The target is a colicin D immunity protein domain-containing protein from Mycobacteriales.

Target sequence: MMADGRADVSRMLAVYEPLLRAFVSGELSADNFEAAYLAKFKQDRSQVPGPEFEVLDGLFADVDDYVADAVLRERAGGLDAEQLRDRARAAYTRLYESRPGPGRV

Starting nanobody, numbered sequentially along the chain: QVQLQESGGGLVQPGGSLRLSCAASGRLFSRYSMSWFRQAPGKEREFVATASSTGVRTFYADSVQGRFTVSRDNAKNTVYLQMNSLKPEDTAVYYCAISLLDDYYDIDEYWGQGTQVTVSS

Predicted complex (target, then binder):
């Protein structure tokens, strides 16, 4: 039986799907997404290691790199809201949308 | 493009301690995680521990929980595995692996050559 690890991954991914969808769709501002994602990621006990967690962790790093203040961002670097939304959309696609495997059209 | 150097393996008695290091050289992206795996003779490689890219989260296999601690020093691109209360069943080649994440969330994975840990009286 190979299903137990996949069930744990599915439970973890279900925790994040509504938050990511709300941000990608435009329902949440970047500031509200930042606050919610940082809190959820730090408090989540459903996390399991693996490629899916690596995407969620990469998004955590991108959220941490988000800088709302344009003057500060120009001097110190970081992502703006549209860049963060683009990153979240890429993460959402990677985690929740099917991708063709090698050799498929 | 990324090279990994593991060190710190050796022979130790049961109940002893060892500290493994894995230093990454070459270009690293800001988003990377580092993991430890091990492989005992005749067995499949198994997960040991992971330190997330920022260090906010760590994971451990059940068999090492409470005895092993993973930590990282991002200024040196180095991760450590502190192994305490070692048992003969911890005997294995220990490998580090780095996962690099690009802006499209594609993952490139790199592996070291391994370091031998032997726990024997």

All structures and outcomes here are computed, and none comes from a binding measurement.

## Trial 1

Problem. The binder's R31, in CDR1, rests against the target's G58 and forms a salt bridge with D62, close to the like-charged R87. What does R31K do?

Solution. The replacement is predicted to be neutral, so the starting design remains the current lead. Lysine keeps the same contacts and also touches the target's A61. Either positive side chain apparently serves D62.

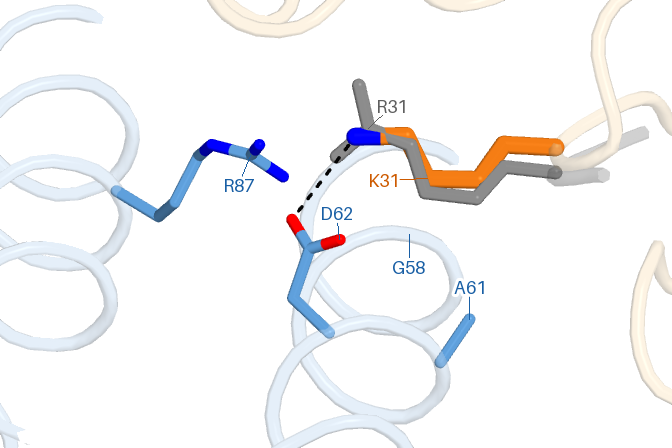
R31K beside the target's G58, A61, D62 and R87, with the old side chain gray, the new one orange and target residues blue. Here and below, any dashes link polar atoms that lie close in one sampled model; the description keeps to bonds found in a majority of the models.

## Trial 2

Problem. In CDR2, the binder's S53 hydrogen-bonds to the target's D57 through both backbone and side chain, while V56 lies against the target's F41 and F60. How do S53D and V56I fare together?

Solution. Predicted affinity falls sharply, and no reliable complex emerges. Placing aspartate beside the negative D57 is a plausible cause, but the two replacements cannot be separated.

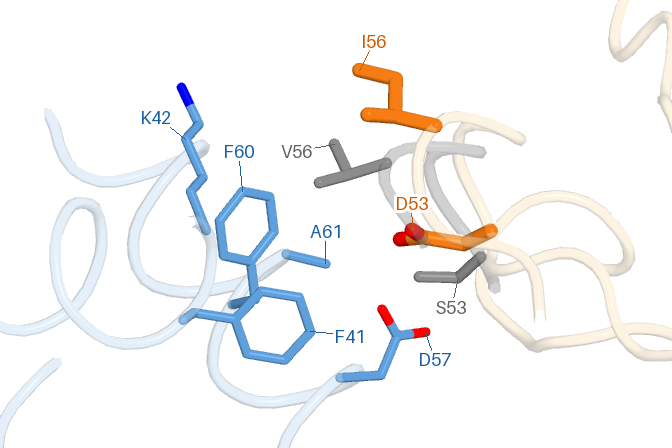
S53D and V56I, overlaid on the earlier pose, near the target's F41, K42, D57, F60 and A61.

## Trial 3

Problem. R31K returns at the salt bridge to the target's D62, now with S53G, which removes the hydroxyl bonded to the target's D57. What follows?

Solution. The pair outperforms the starting design in silico and becomes the current lead. K31 keeps the salt bridge, and G53 keeps the backbone bond to D57. Since R31K alone was neutral, glycine probably supplies the gain, perhaps by letting the loop settle closer to the target's helix.

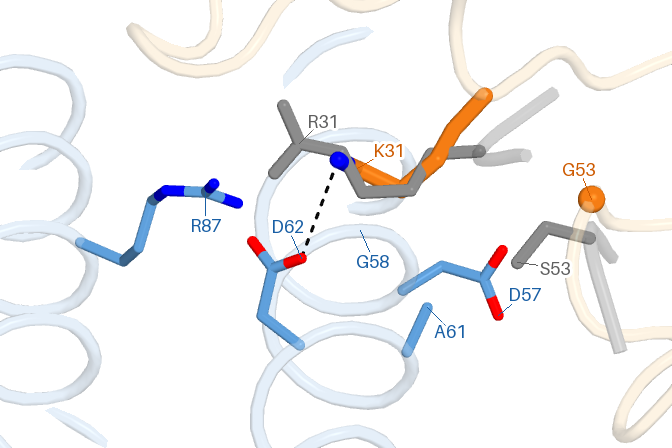
R31K and S53G with the target's D57, G58, A61, D62 and R87.

## Trial 4

Problem. The binder's V56 sits against two target rings, F41 and F60. What is the effect of V56L?

Solution. Predicted binding is stronger, and L56 joins K31 and G53 in the current lead. Leucine touches the same two phenylalanines, and its longer reach may fill this hydrophobic patch more snugly.

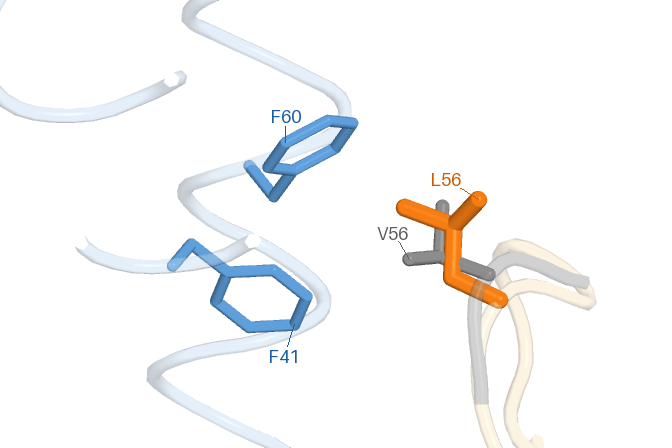
V56L beside the target's F41 and F60.

## Trial 5

Problem. The binder's L56 now covers the target's F41 and F60. How does L56K compare?

Solution. The result is a large predicted loss, with no dependable binding pose. Lysine likely brings a charge that is costly to bury against nonpolar rings.

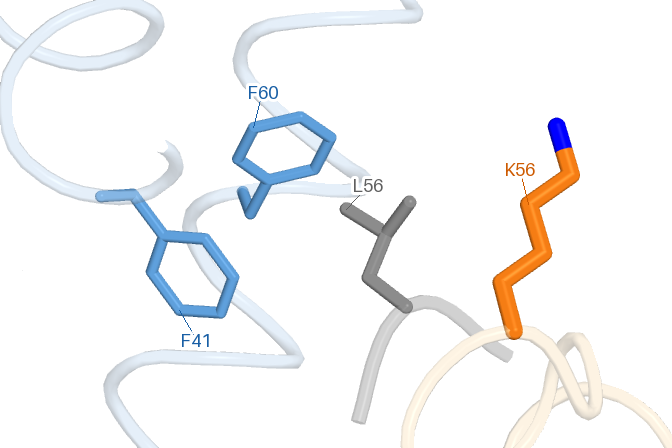
L56K, overlaid on the earlier pose, at the target's F41 and F60.

## Trial 6

Problem. The binder's K31 pairs with the target's D62. Y105, in CDR3, nestles among the target's V55, G58, L59, R87, A90, A91 and R94, hydrogen-bonding to D62 and, through its backbone, to R94. What happens with K31Y and Y105E?

Solution. The variant badly underperforms in silico, and the binder shifts position. Y31 meets the target's E54 and G58 and bonds to D57, while E105 only grazes R94. The binder's D103 also loses its salt bridge to R87, and Y104 its backbone bond to R94. Emptying the tyrosine's broad site probably matters, though both replacements also give up a link to D62.

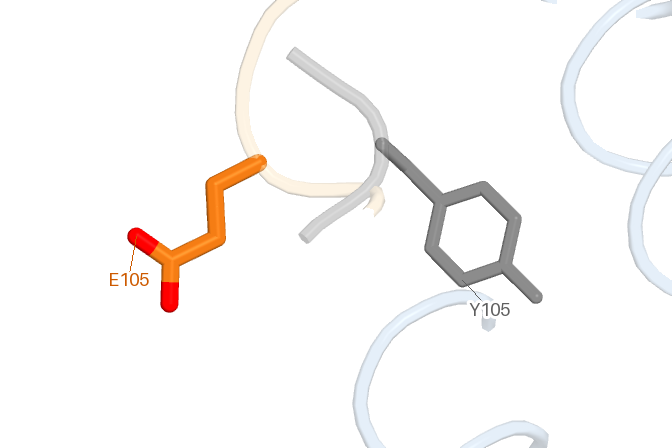
Y105E, with the old binder overlaid on the new pose and no target residue near enough to draw.

## Trial 7

Problem. In the current lead, S33 of CDR1 touches and hydrogen-bonds to the target's E54. What does S33N do?

Solution. Predicted affinity drops steeply. Asparagine still touches E54 but makes no hydrogen bond, the pose moves, and the binder's K31 loses the target's G58 and D62. The larger amide seems not to fit where the short hydroxyl did.

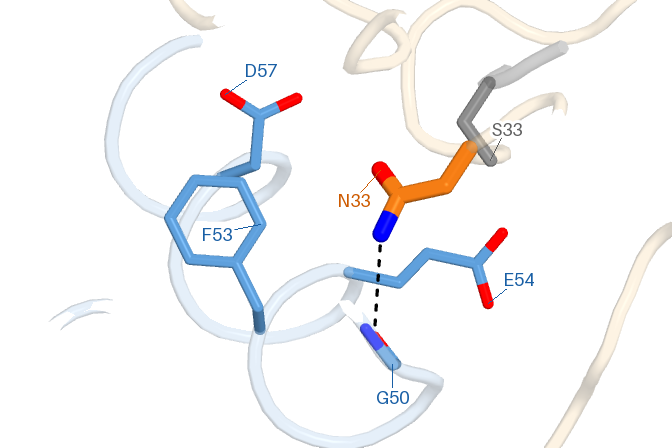
S33N among the target's G50, F53, E54 and D57.

## Trial 8

Problem. The binder's S33 bonds to the target's E54. T54, in CDR2, bonds to the target's D57 through backbone and side chain, and touches A61. How do S33G and T54Q fare?

Solution. Together they are predicted to be strongly deleterious, and the complex is no longer modelled with confidence. Each removes a hydroxyl serving a target carboxylate, so either or both could be responsible.

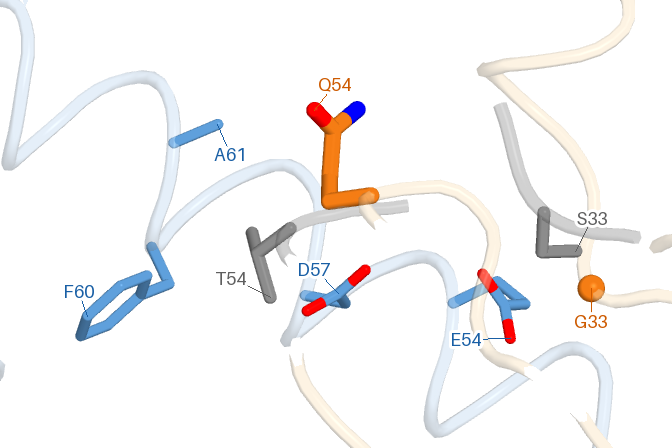
T54Q and S33G with the target's E54, D57, F60 and A61.

## Trial 9

Problem. The binder's G53 meets the target's D57 through a backbone hydrogen bond. What comes of G53N?

Solution. Predicted binding is much weaker. Asparagine presses against D57 without that bond, while the binder's T54 loses the target's A61 and Y104 loses its backbone bond to R94. With glycine ahead of serine and asparagine far behind, space here appears tight.

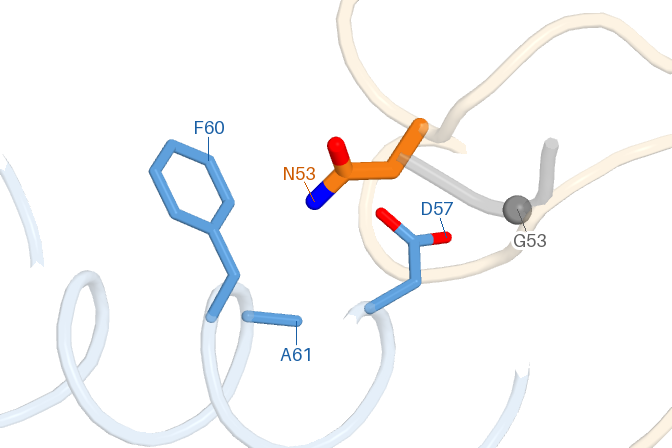
G53N near the target's D57, F60 and A61.

## Trial 10

Problem. The binder's F59, in CDR2, lies across the target's Q47, V48, P49 and F53, whereas E109, in CDR3, has no consistent target contact. What do F59A and E109W do together?

Solution. They bring a heavy predicted loss and leave the pose uncertain. Removing the ring's broad contact is the likelier cause, although an effect of the tryptophan cannot be excluded.

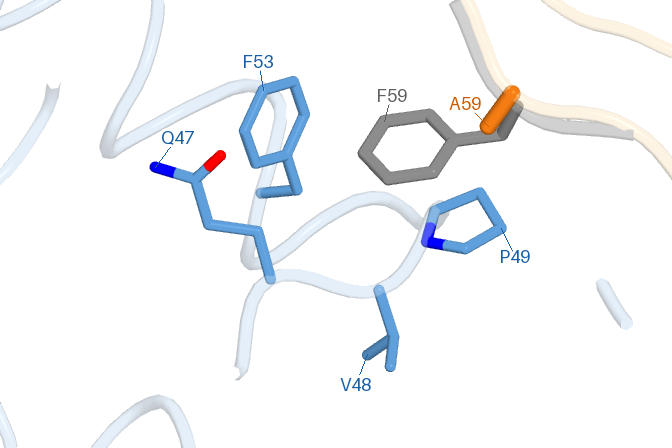
F59A, overlaid on the earlier pose, beside the target's Q47, V48, P49 and F53.

## Trial 11

Problem. F59H puts a different ring at the binder position facing the target's Q47, V48, P49 and F53. How does it compare with the current lead?

Solution. Predicted affinity falls a long way, and no convincing complex forms. Histidine is smaller and more polar than phenylalanine, which suggests that this surface needs hydrophobic coverage and that a flat ring is not enough.

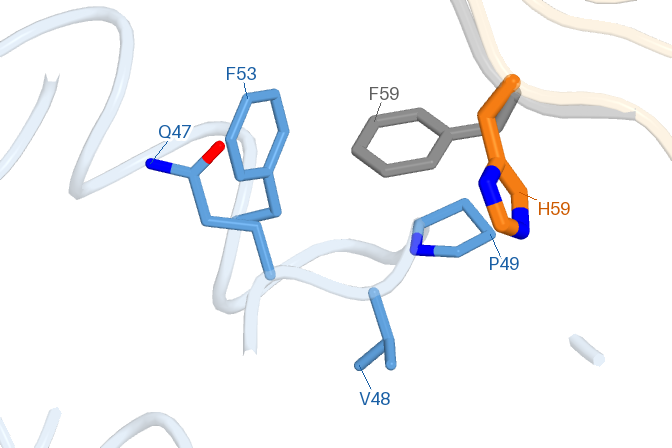
F59H, overlaid on the earlier pose, with the target's Q47, V48, P49 and F53.

## Trial 12

Problem. The binder's T54 makes two hydrogen bonds to the target's D57 and touches A61. What is the effect of T54I?

Solution. The replacement is predicted to be highly deleterious. Isoleucine keeps only the A61 contact, and the binder's S52, L56 and Y104 lose the target's F53, F41 and R94, respectively. Both side chains are branched, so the missing hydroxyl or the extra bulk probably unseats the loop.

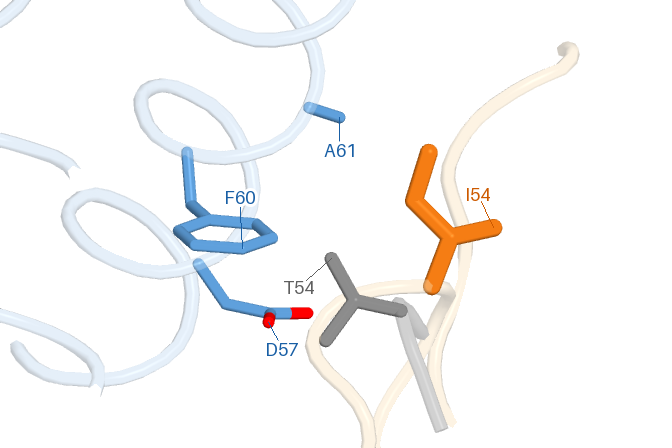
T54I beside the target's D57, F60 and A61.

## Trial 13

Problem. In CDR3 of the current lead, D106 forms a salt bridge with the target's R94. What does D106K do?

Solution. Predicted binding is far weaker, without a trustworthy pose. Reversing the charge presumably turns attraction to R94 into repulsion.

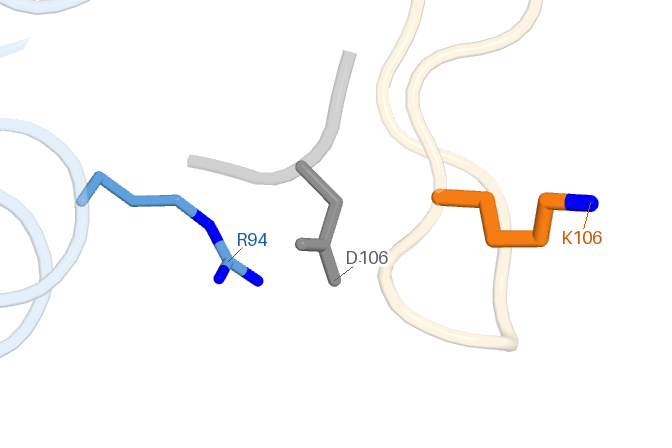
D106K, overlaid on the earlier pose, near the target's R94.

## Trial 14

Problem. The binder's L100, in CDR3, makes no lasting contact with the target. What follows from L100N?

Solution. Predicted affinity rises, and N100 is carried into the current lead. Asparagine makes no lasting contact either, but the neighboring S99 now rests against the target's E54. The contacts do not fully explain the gain, which may reflect a change in loop shape.

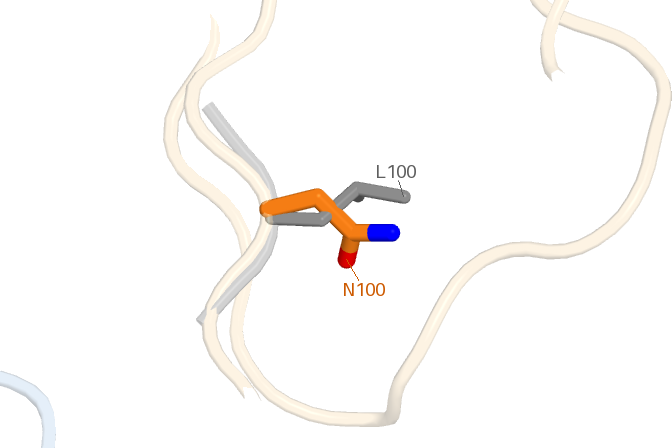
L100N, with no target residue near enough to draw.

## Trial 15

Problem. The binder's T54 bonds to the target's D57 and now touches F60 as well as A61, while S99 sits against the target's E54. How do T54Q and S99T fare?

Solution. The pair falls far short of the current lead in silico, with no well-defined pose. Both replacements add bulk at close contacts and may crowd them. T54Q has now appeared in two large predicted losses, but never alone, so its share remains uncertain.

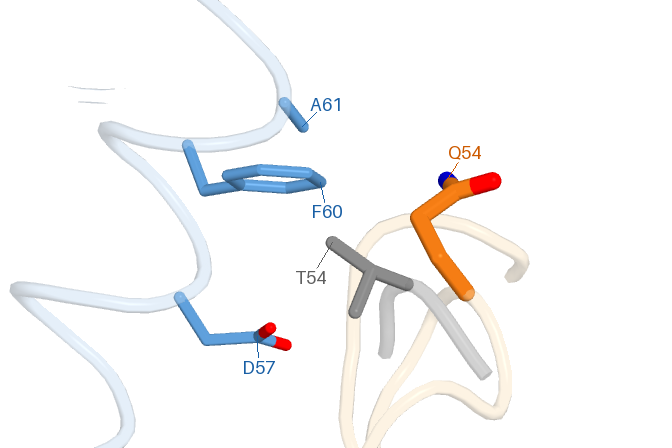
T54Q with the target's D57, F60 and A61.

## Trial 16

Problem. The binder's F59 still spans the target's Q47, V48, P49 and F53. What happens with F59V?

Solution. There is a large predicted loss, and the binder finds no reliable placement. Valine is hydrophobic but probably too short to cover this surface. Taken with histidine, it suggests that size and nonpolar character both matter.

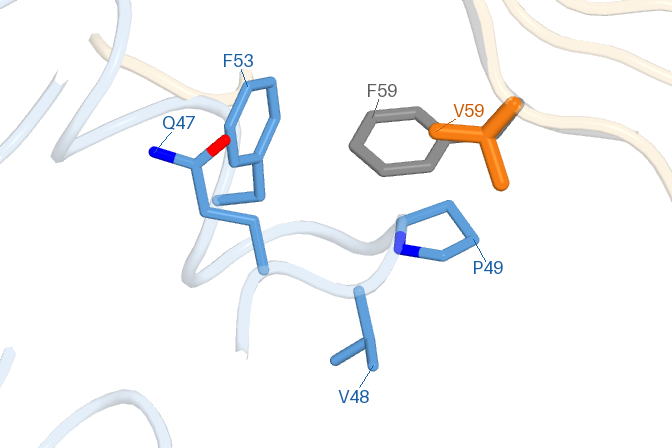
F59V, overlaid on the earlier pose, facing the target's Q47, V48, P49 and F53.

## Trial 17

Problem. The binder's K31 touches the target's G58 and A61 and pairs with D62. Y105 also bonds to D62, lying among the target's V55, G58, L59, R87, A90 and A91. What do K31N and Y105L do?

Solution. Predicted affinity plunges, and the pose becomes uncertain. Asparagine lacks the charge and leucine lacks the ring and hydroxyl, so D62 probably loses both partners. As in trial 6, neither position can be singled out.

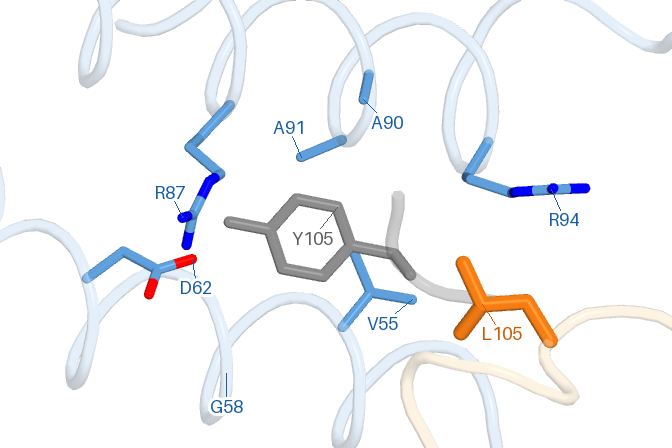
Y105L, overlaid on the earlier pose, among the target's V55, G58, D62, R87, A90, A91 and R94.

## Trial 18

Problem. The binder's S99 rests against the target's E54. What is the effect of S99G?

Solution. The variant greatly underperforms in silico and yields no credible complex. Glycine may both remove the E54 contact and loosen the base of CDR3.

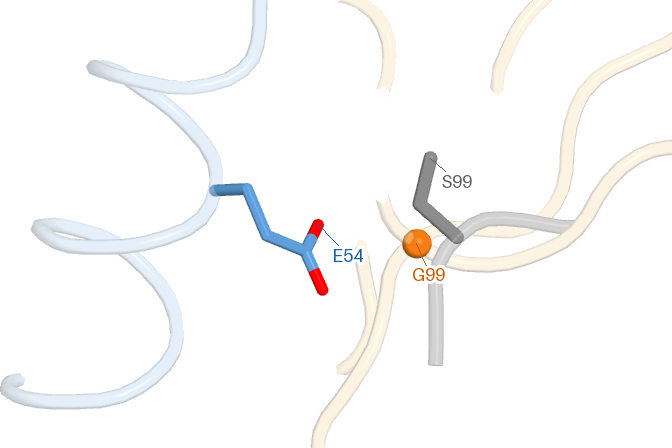
S99G beside the target's E54.

## What the target wants

The best design overall comes from trial 14 and carries R31K, S53G, V56L and L100N. Its predicted binding is far stronger than the starting design's, and its interface is modelled with confidence.

Final sequence: QVQLQESGGGLVQPGGSLRLSCAASGRLFSKYSMSWFRQAPGKEREFVATASGTGLRTFYADSVQGRFTVSRDNAKNTVYLQMNSLKPEDTAVYYCAISNLDDYYDIDEYWGQGTQVTVSS

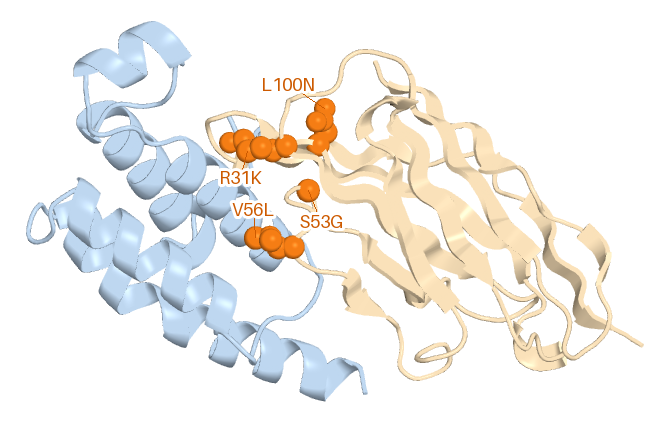
The final complex, with the target pale blue, the binder pale orange and side chains that differ from the start as orange spheres.

The predictions favor hydrophobic coverage of two patches: the binder's L56 on the target's F41 and F60, and its F59 across Q47, V48, P49 and F53. They disfavor lysine at binder position 56 and smaller or more polar residues at 59. The binder's Y105 fills a broad site between target helices and bonds to D62, so it looks worth keeping, although it was never replaced alone.

Along the target's acidic helix, the predictions favor small side chains: the binder's S33 and S99 at E54, and its G53 and T54 at D57. Avoid enlarging these or removing their hydroxyls. They also favor complementary charges, with lysine or arginine at binder position 31 for the target's D62, and aspartate rather than lysine at 106 for its R94. The binder's R57 and D103 make polar contacts that went untested. Just off the interface, at binder position 100, asparagine is predicted to serve better than leucine.